# Designing a minibinder against a Sphingobacteriaceae lipocalin

The target is a lipocalin family protein from Sphingobacteriaceae.

Target sequence: MQKTLTLLLLFISCIALNSSCKKDDAKKHKELLISGKWYYDYITNHRAGGTVNNCFNEAHYIEFKTDGKIAMVTFDRGREDHTLVNGTYTLSEDGKNLSIITDRSWTGTIHLIKDNYLRITLAPDNFYSYELVLAHKKANPNCQPAK

Starting binder sequence: MLTKEEKQVEYNYEDFKFFVDNFANQEGLIKGAKALIKFIERKRKKHPDSKYFLELLEKVKKILEILKERRSR

Folding the sequences together gives this model.
Amino acid sequence: MQKTLTLLLLFISCIALNSSCKKDDAKKHKELLISGKWYYDYITNHRAGGTVNNCFNEAHYIEFKTDGKIAMVTFDRGREDHTLVNGTYTLSEDGKNLSIITDRSWTGTIHLIKDNYLRITLAPDNFYSYELVLAHKKANPNCQPAK
Amino acid sequence: MLTKEEKQVEYNYEDFKFFVDNFANQEGLIKGAKALIKFIERKRKKHPDSKYFLELLEKVKKILEILKERRSR
Repeated sequence: MQKTLTLLLLFISCIALNSSCKKDDAKKHKELLISGKWYYDYITNHRAGGTVNNCFNEAHYIEFKTDGKIAMVTFDRGREDHTLVNGTYTLSEDGKNLSIITDRSWTGTIHLIKDNYLRITLAPDNFYSYELVLAHKKANPNCQPAK
Repeated sequence: MLTKEEKQVEYNYEDFKFFVDNFANQEGLIKGAKALIKFIERKRKKHPDSKYFLELLEKVKKILEILKERRSR
């Protein structure tokens, strides 16, 4: 009886700690997202079959703001037409998923976020999906941008 | 003037064309062209009066033929 009660208390503690870990992850991810501008390094469109090496261009970025607003220079229109669009974002309770509204509606997944590395998937519809690698600081001094 | 839905598909087309113009992976591009054709065909069924989707479908079909010719060279 005492062993059963001890196991139950440990199980309850793990559930409570797991819920707190999700909230801590969301807070940690939010703090990392808003820490500055995220400049595009690589842009992959899996459906179109290609990856663009953007080689850290200071004009091409995403910025998540503390108030839930977002500024995004477009990357999804194929031309050298990089337009700044503004909108809003929300981060899921577990810190893994994004909803972004600009001139398009985006669903997103954070695969990995660190101080100077963000790997994220953004999908603007049920057809294309973009995997992005972004950073705050130049990641590769020898990078050669795509044409 | 494009409808809201047509504008979204125009973005998909413009991004696909950028990859066609800038990448040499012909098998990946052929798969991408075929997928985009199917996507536009679904849009045409939902919007049979759209001149835009009809014309866009023909554009992507022409690109697919160009890609097949590049592969054969």

All structures and binding outcomes here are computer predictions, not measurements.

## The binder's first helix and neighboring loop

Each variant is compared with the template, the best design so far, which initially is the starting binder. The first substitution is Asn25 to Ala, at a binder loop residue that just grazes the target's Gly49. Is binding to the target preserved?

Prediction: No, it is greatly reduced. The model cannot place the variant reliably on the target. So faint a contact hardly explains this, though asparagine may help shape the loop.

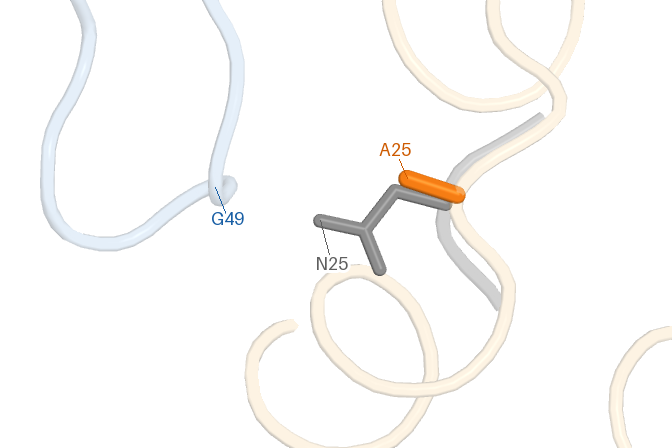
Binder Asn25 to Ala near target Gly49, with the old side chain in gray, the new one in orange and the target in blue. Only one of the repeated predictions is pictured each time, with dashes for its possible hydrogen bonds; the discussion ignores those that don't recur across predictions.

Binder Glu14, in helix 1, brushes the target's Arg77 and Gly78. True or false: Glu14 to Val makes a weaker binder.

Prediction: True, it becomes much weaker. No dependable complex emerges. Valine branches close to the backbone and tends to suit helices poorly, which may matter more than the light contact.

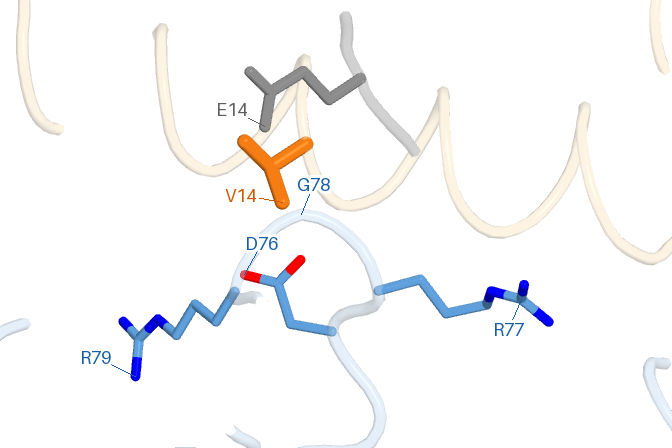
Binder Glu14 to Val beside target residues Asp76 through Arg79.

The next variant pairs Asn12 to Leu with Phe16 to Trp, both in helix 1. Binder Asn12 hydrogen bonds to the target's Arg104, Asp125 and Tyr128 backbone, while Phe16 rests on target Ala48. Does the pair make the association less stable?

Prediction: Yes, far less stable. The binder's position becomes uncertain. Leucine cannot make asparagine's side-chain hydrogen bonds, but either substitution could contribute.

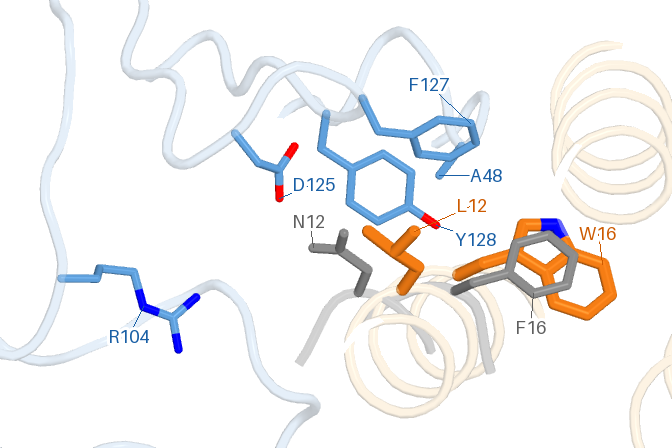
Binder Asn12 to Leu and Phe16 to Trp, with target Ala48, Arg104, Asp125 and Tyr128.

Now Phe16 to Trp is made alone, enlarging the binder ring that lies against target Ala48. Is binding preserved, improved or reduced?

Prediction: Reduced. Tryptophan still meets Ala48, and binder Gln8 gains a hydrogen bond to target Asp125, so the contacts do not explain the decline. The drop is smaller than with the pair, suggesting that Leu12 does harm of its own.

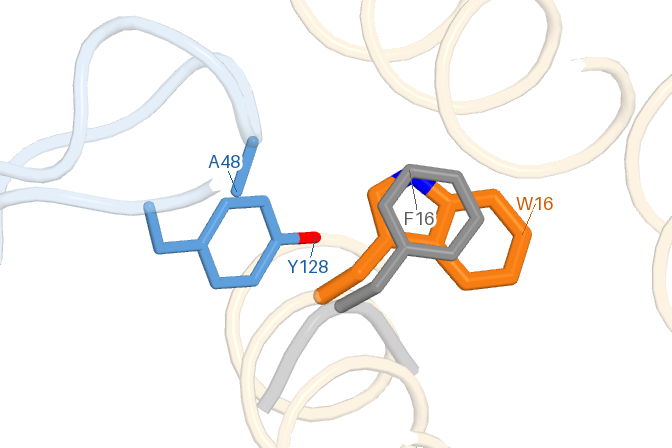
Binder Phe16 to Trp near target Ala48 and Tyr128.

Binder Asn22, at the end of helix 1, makes only glancing contact with target Lys147. Is binding preserved in the Asn22 to Asp variant?

Prediction: No, it falls sharply. The model finds no convincing arrangement, despite the prospect of attraction to the lysine. A negative charge near a helix's C-terminal end is generally unfavorable, which may play a part.

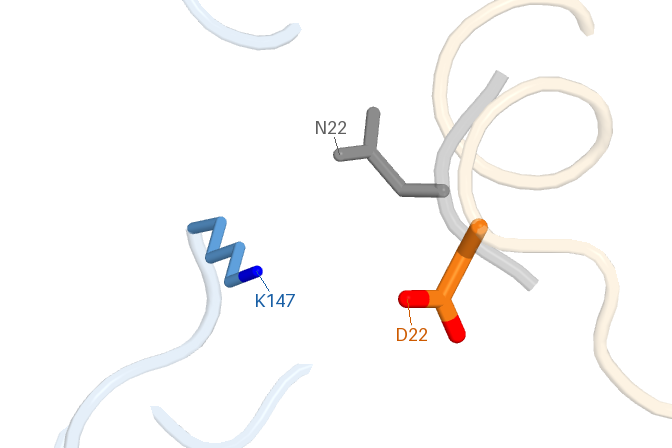
Binder Asn22 to Asp near target Lys147.

## Contacts from both helices

In helix 2, binder Ala35 sits against the target's Phe127. True or false: Ala35 to Val weakens binding.

Prediction: True, and by a large margin. The variant has no reliable placement. There may be little room for a bigger side chain beside the target's ring.

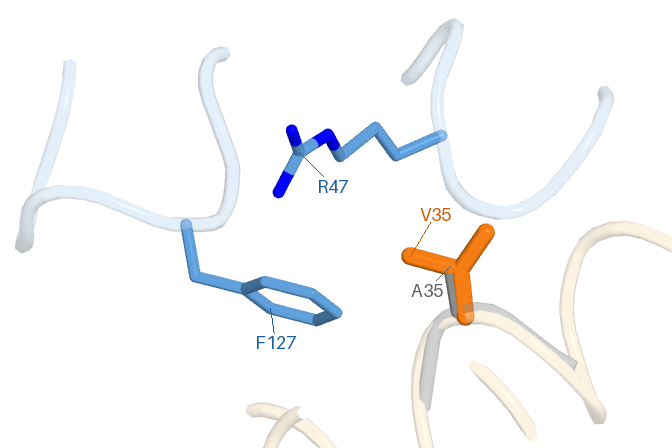
Binder Ala35 to Val near target Arg47 and Phe127.

Asp15 to Thr is combined with Ala35 to Leu. Binder Asp15, in helix 1, hydrogen bonds to the target's Asn45, Tyr130 and Gly78 backbone, and Ala35 meets target Phe127. Does the association become less stable?

Prediction: Yes, much less stable. No trustworthy complex forms in the model. Threonine probably cannot reproduce the carboxylate's bonds, and leucine may crowd position 35, but the effects cannot be separated.

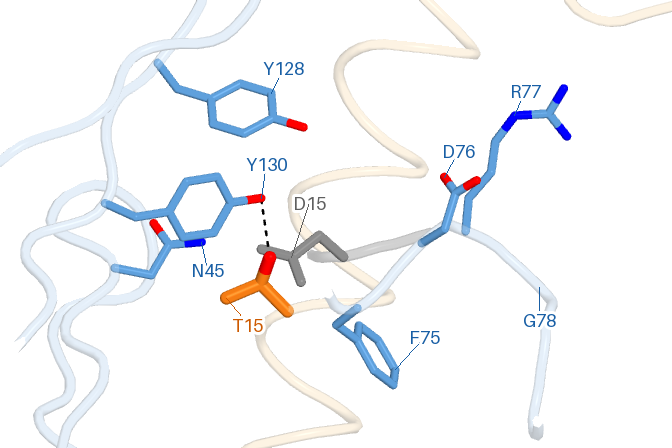
Binder Asp15 to Thr among target Asn45, Asp76, Gly78 and Tyr130.

Phe16 to Met comes with Leu36 to Gly. Binder Phe16 touches target Ala48, while Leu36, in helix 2, leans on target Phe127. Is binding preserved, improved or reduced?

Prediction: Greatly reduced. How the binder sits is left unresolved. Methionine lacks the flat ring, while glycine removes a hydrophobic side chain and tends to loosen helices. Either could be responsible.

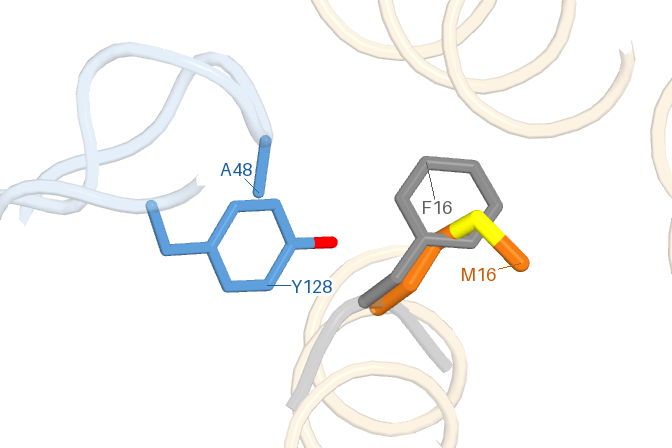
Binder Phe16 to Met near target Ala48 and Tyr128, with the variant overlaid on the template's pose.

Another variant joins Phe16 to Leu with Phe39 to Asp. These binder rings contact the target's Ala48 and, from helix 2, its Phe127, respectively. Is binding preserved?

Prediction: No, it drops steeply. The model cannot settle on a binding position. Both rings are gone and a charge replaces a hydrophobic partner of Phe127, though neither change is tested alone.

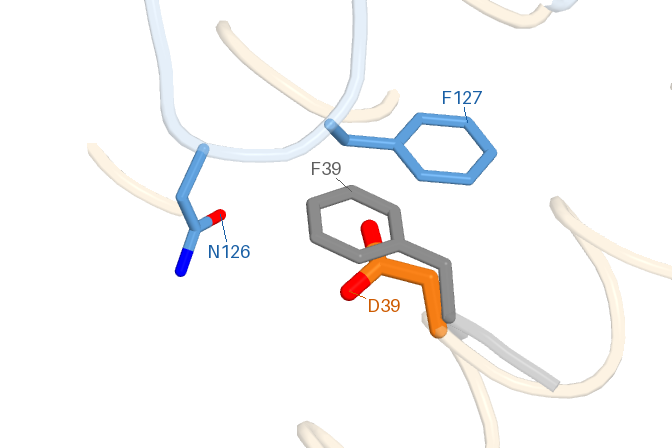
Binder Phe39 to Asp near target Asn126 and Phe127, with the variant overlaid on the template's pose.

In helix 1, Gln8 to Glu accompanies Phe19 to Leu. Binder Gln8 hydrogen bonds to target Arg104, and Phe19 nestles among the target's Asn45, Ala48, Gly50, Thr51 and Val52. True or false: this variant is a weaker binder.

Prediction: True, far weaker. It finds no credible seat on the target. Leucine may underfill the ring's broad site, although Glu8 could share the blame.

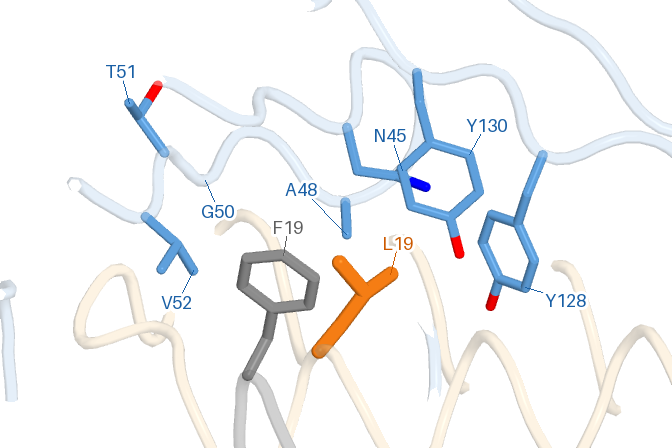
Binder Phe19 to Leu among target Asn45, Ala48, Gly50, Thr51 and Val52.

Glu14 to Leu is paired with Phe39 to Trp. Binder Glu14 skims the target's Arg77 and Gly78, and Phe39 rests against target Phe127. Does the association become less stable?

Prediction: No, it becomes much more stable. Leu14 now lies against Arg77, and Trp39 keeps the contact with Phe127. Binder Phe19 trades target Thr51 for Gly49, and Asn12 loses its bond to the target's Tyr128 backbone.

Leucine suits a helix better than valine and can cover arginine's nonpolar stem, while tryptophan offers Phe127 a broader face. Either or both may explain the gain. This variant becomes the template.

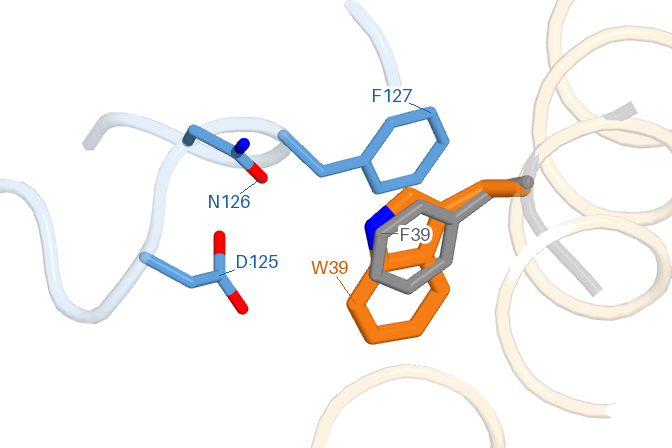
Binder Phe39 to Trp beside target Asp125, Asn126 and Phe127.

## Where helix 1 meets the loop

Binder Phe23, in the loop after helix 1, lies on the target's Thr51 and Val52. Is binding preserved, improved or reduced following Phe23 to Asn?

Prediction: Improved. Asn23 hydrogen bonds to the backbone of target Gly49 and Thr51. Elsewhere, binder Asp15 gains a salt bridge with target Arg104, and binder Phe18 leaves the target's Arg79 for Ile43 and Phe75. The exposed target backbone seems better served by an amide than by a ring. The template now carries Leu14, Asn23 and Trp39.

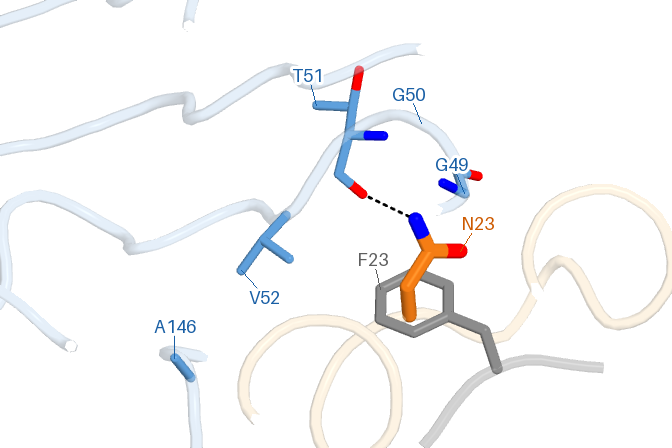
Binder Phe23 to Asn beside target Gly49, Gly50, Thr51 and Val52.

Asn22 to Asp is tried on this template together with Trp39 to Asp. Binder Asn22 now sits against the target's Val52 and Ala146, and Trp39 against its Phe127. Is binding preserved?

Prediction: No, it is much reduced. Asp22 only grazes the target's Arg79 and Lys147. Asp39 still touches Phe127, but the salt bridge from binder Asp15 to target Arg104 disappears. Both nonpolar patches probably disfavor a charge, consistent with the earlier aspartate variants.

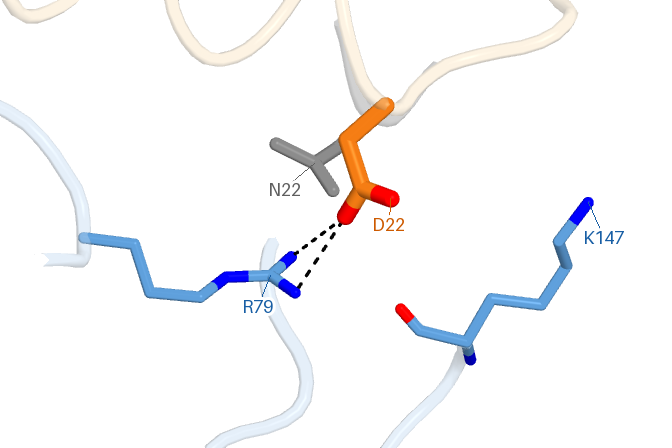
Binder Asn22 to Asp near target Arg79 and Lys147, with the template overlaid on the variant's pose.

## The binding face of helix 1

Binder Asn12 hydrogen bonds to the target's Arg104 and Asp125 and touches its Tyr128. True or false: Asn12 to Glu weakens binding.

Prediction: True, it becomes far weaker. The model yields no dependable complex. An amide both donates and accepts hydrogen bonds, whereas the longer glutamate only accepts and may repel Asp125.

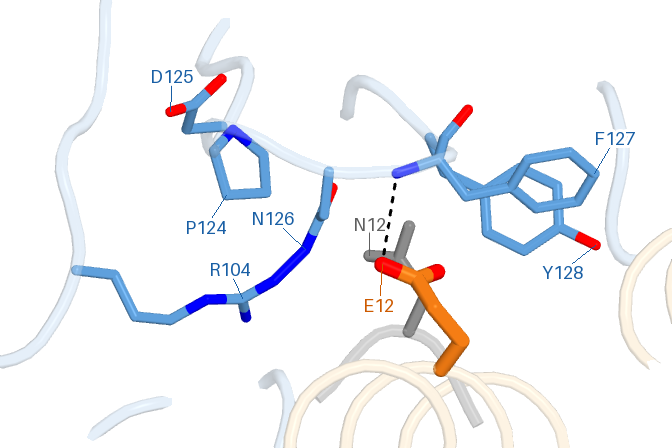
Binder Asn12 to Glu near target Arg104, Asp125 and Tyr128.

Phe16 to Tyr is combined with Phe19 to Leu. Binder Phe16 contacts target Ala48, while Phe19 now spreads across the target's Ile43, Thr44, Asn45, Ala48, Gly50, Val52 and Tyr130. Does the association become less stable?

Prediction: Yes, it becomes less stable. Tyr16 still meets Ala48, but Leu19 reaches only Asn45 and Gly50, and binder Asp15 loses its salt bridge. The shrunken footprint at position 19 is a plausible cause, though tyrosine may contribute.

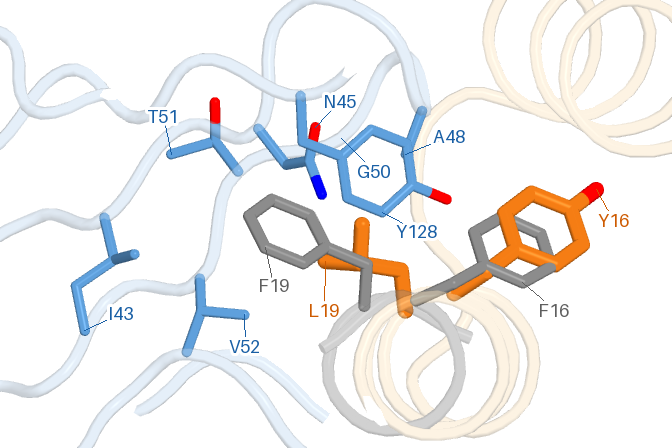
Binder Phe19 to Leu and Phe16 to Tyr, with target Ile43, Asn45, Ala48, Gly50 and Val52.

Gln8 to Met comes with Phe19 to Ile. Binder Gln8 now just brushes the target's Pro124 and Asp125, while Phe19 occupies its broad site around target Asn45 and Val52. Is binding preserved, improved or reduced?

Prediction: Sharply reduced. The variant cannot be positioned with any certainty. Like leucine, isoleucine may be a poor stand-in for the ring, but Met8 is not ruled out.

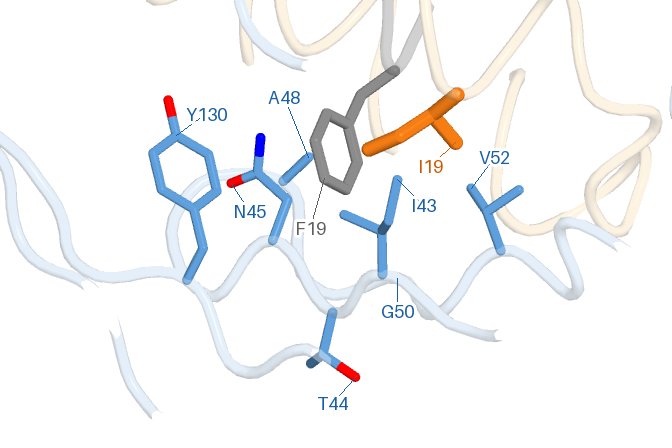
Binder Phe19 to Ile among target Ile43, Asn45, Ala48, Val52 and Tyr130.

Tyr11 to Glu is paired with Asn22 to Ser. Binder Tyr11 lies against the target's Arg77, Asp103 and Arg104 and hydrogen bonds to Asp103, while Asn22 meets target Val52 and Ala146. Is binding preserved?

Prediction: No, it is heavily reduced. Glu11 forms a salt bridge with Arg104, but Ser22 scarcely reaches Val52. Binder Asn12 loses its bonds to Arg104 and Asp125, and Leu14 parts from Arg77. The new charge pair apparently cannot offset these losses, whichever substitution causes them.

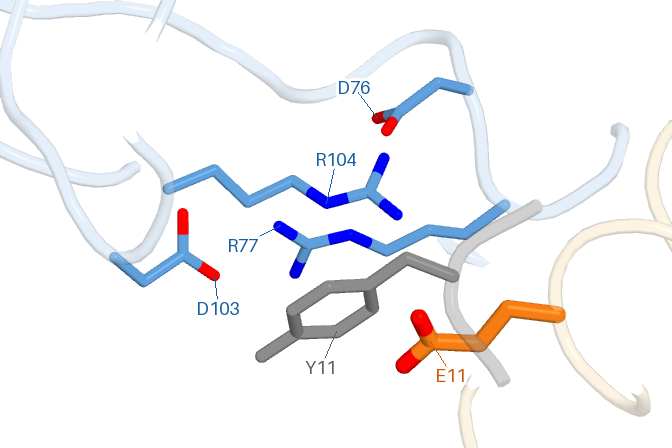
Binder Tyr11 to Glu near target Arg77, Asp103 and Arg104.

Asp15 to Ala accompanies Asn25 to His. Binder Asp15 pairs with target Arg104 and hydrogen bonds to Tyr130, despite lying near the target's like-charged Asp76. Binder Asn25 now bonds to the backbone of target Gly49. True or false: the variant is a weaker binder.

Prediction: True, much weaker. Its placement is unreliable. Any relief from repulsion is probably outweighed by losing Asp15's bonds, by disturbing the loop, or by both.

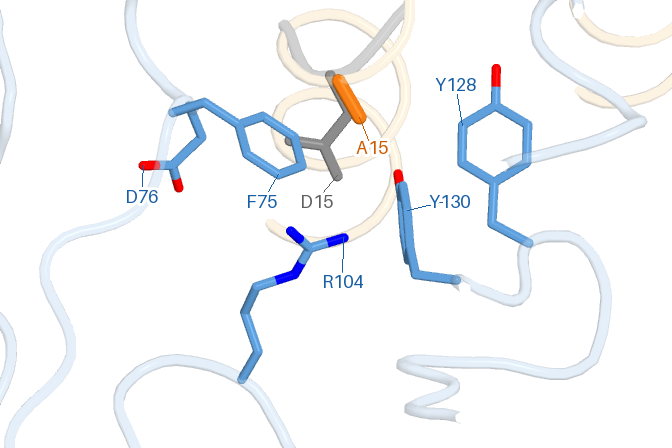
Binder Asp15 to Ala near target Asp76, Arg104 and Tyr130, with the variant overlaid on the template's pose.

Phe16 to Met is made by itself, replacing the binder ring that rests on target Ala48. Does the association become less stable?

Prediction: Yes, far less stable. Met16 makes only faint contact with the target's Ala48 and Tyr128. Binder Tyr11 loses its bond to target Asp103, Asp15 its salt bridge, and Phe18 its contact with target Ile43. Since tryptophan also falls short, a ring of phenylalanine's size may help seat the whole helix.

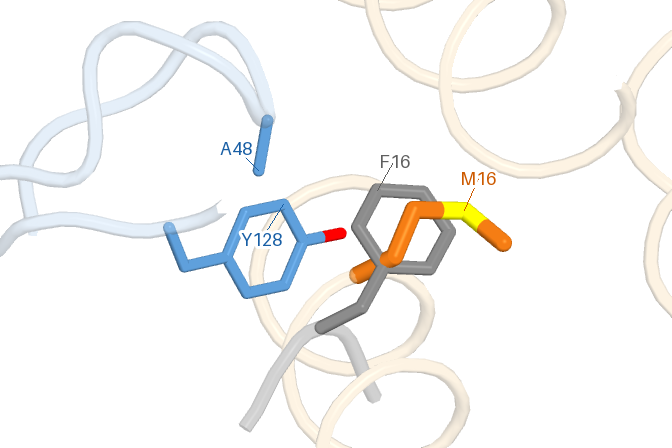
Binder Phe16 to Met near target Ala48 and Tyr128.

## The interface as a whole

The best design carries Glu14 to Leu, Phe23 to Asn and Phe39 to Trp. It is predicted to bind far better than the starting binder, with a confidently modelled interface.

Final binder sequence: MLTKEEKQVEYNYLDFKFFVDNNANQEGLIKGAKALIKWIERKRKKHPDSKYFLELLEKVKKILEILKERRSR

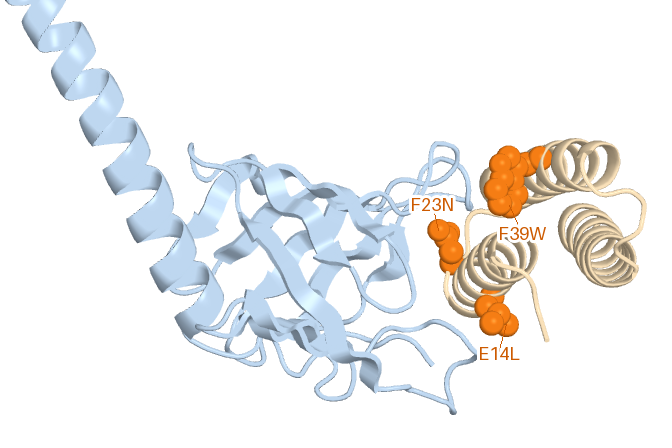
The final complex, with the target in pale blue, the binder in pale orange and the substituted side chains as orange spheres.

The predictions favor a first helix that mixes rings with well-placed polar groups. Binder Phe16 covers target Ala48, Phe19 fills the site around the target's Asn45, Val52 and Tyr130, and Phe18, itself never varied, meets target Ile43 and Phe75. Binder Tyr11, Asn12 and Asp15 gather around target Arg104, bonding also to the target's Asp103, Asp125 and Tyr130, respectively.

At the helix end and in the loop, the predictions favor neutral amides: binder Asn22 against target Val52 and Ala146, and Asn23 and Asn25 bonding to the backbone around target Gly49. Target Phe127 appears to prefer a small residue at binder position 35 and an aromatic one at 39. Trp39 is favored together with Leu14, which lies on target Arg77, though their separate contributions are unknown.

Single substitutions argue against glutamate at binder position 12, valine at 14 or 35, methionine or tryptophan at 16, aspartate at 22 and alanine at 25. Paired substitutions suggest, less firmly, avoiding an aliphatic residue at 19, aspartate at 39, and the loss of Tyr11, Asp15 or Leu36.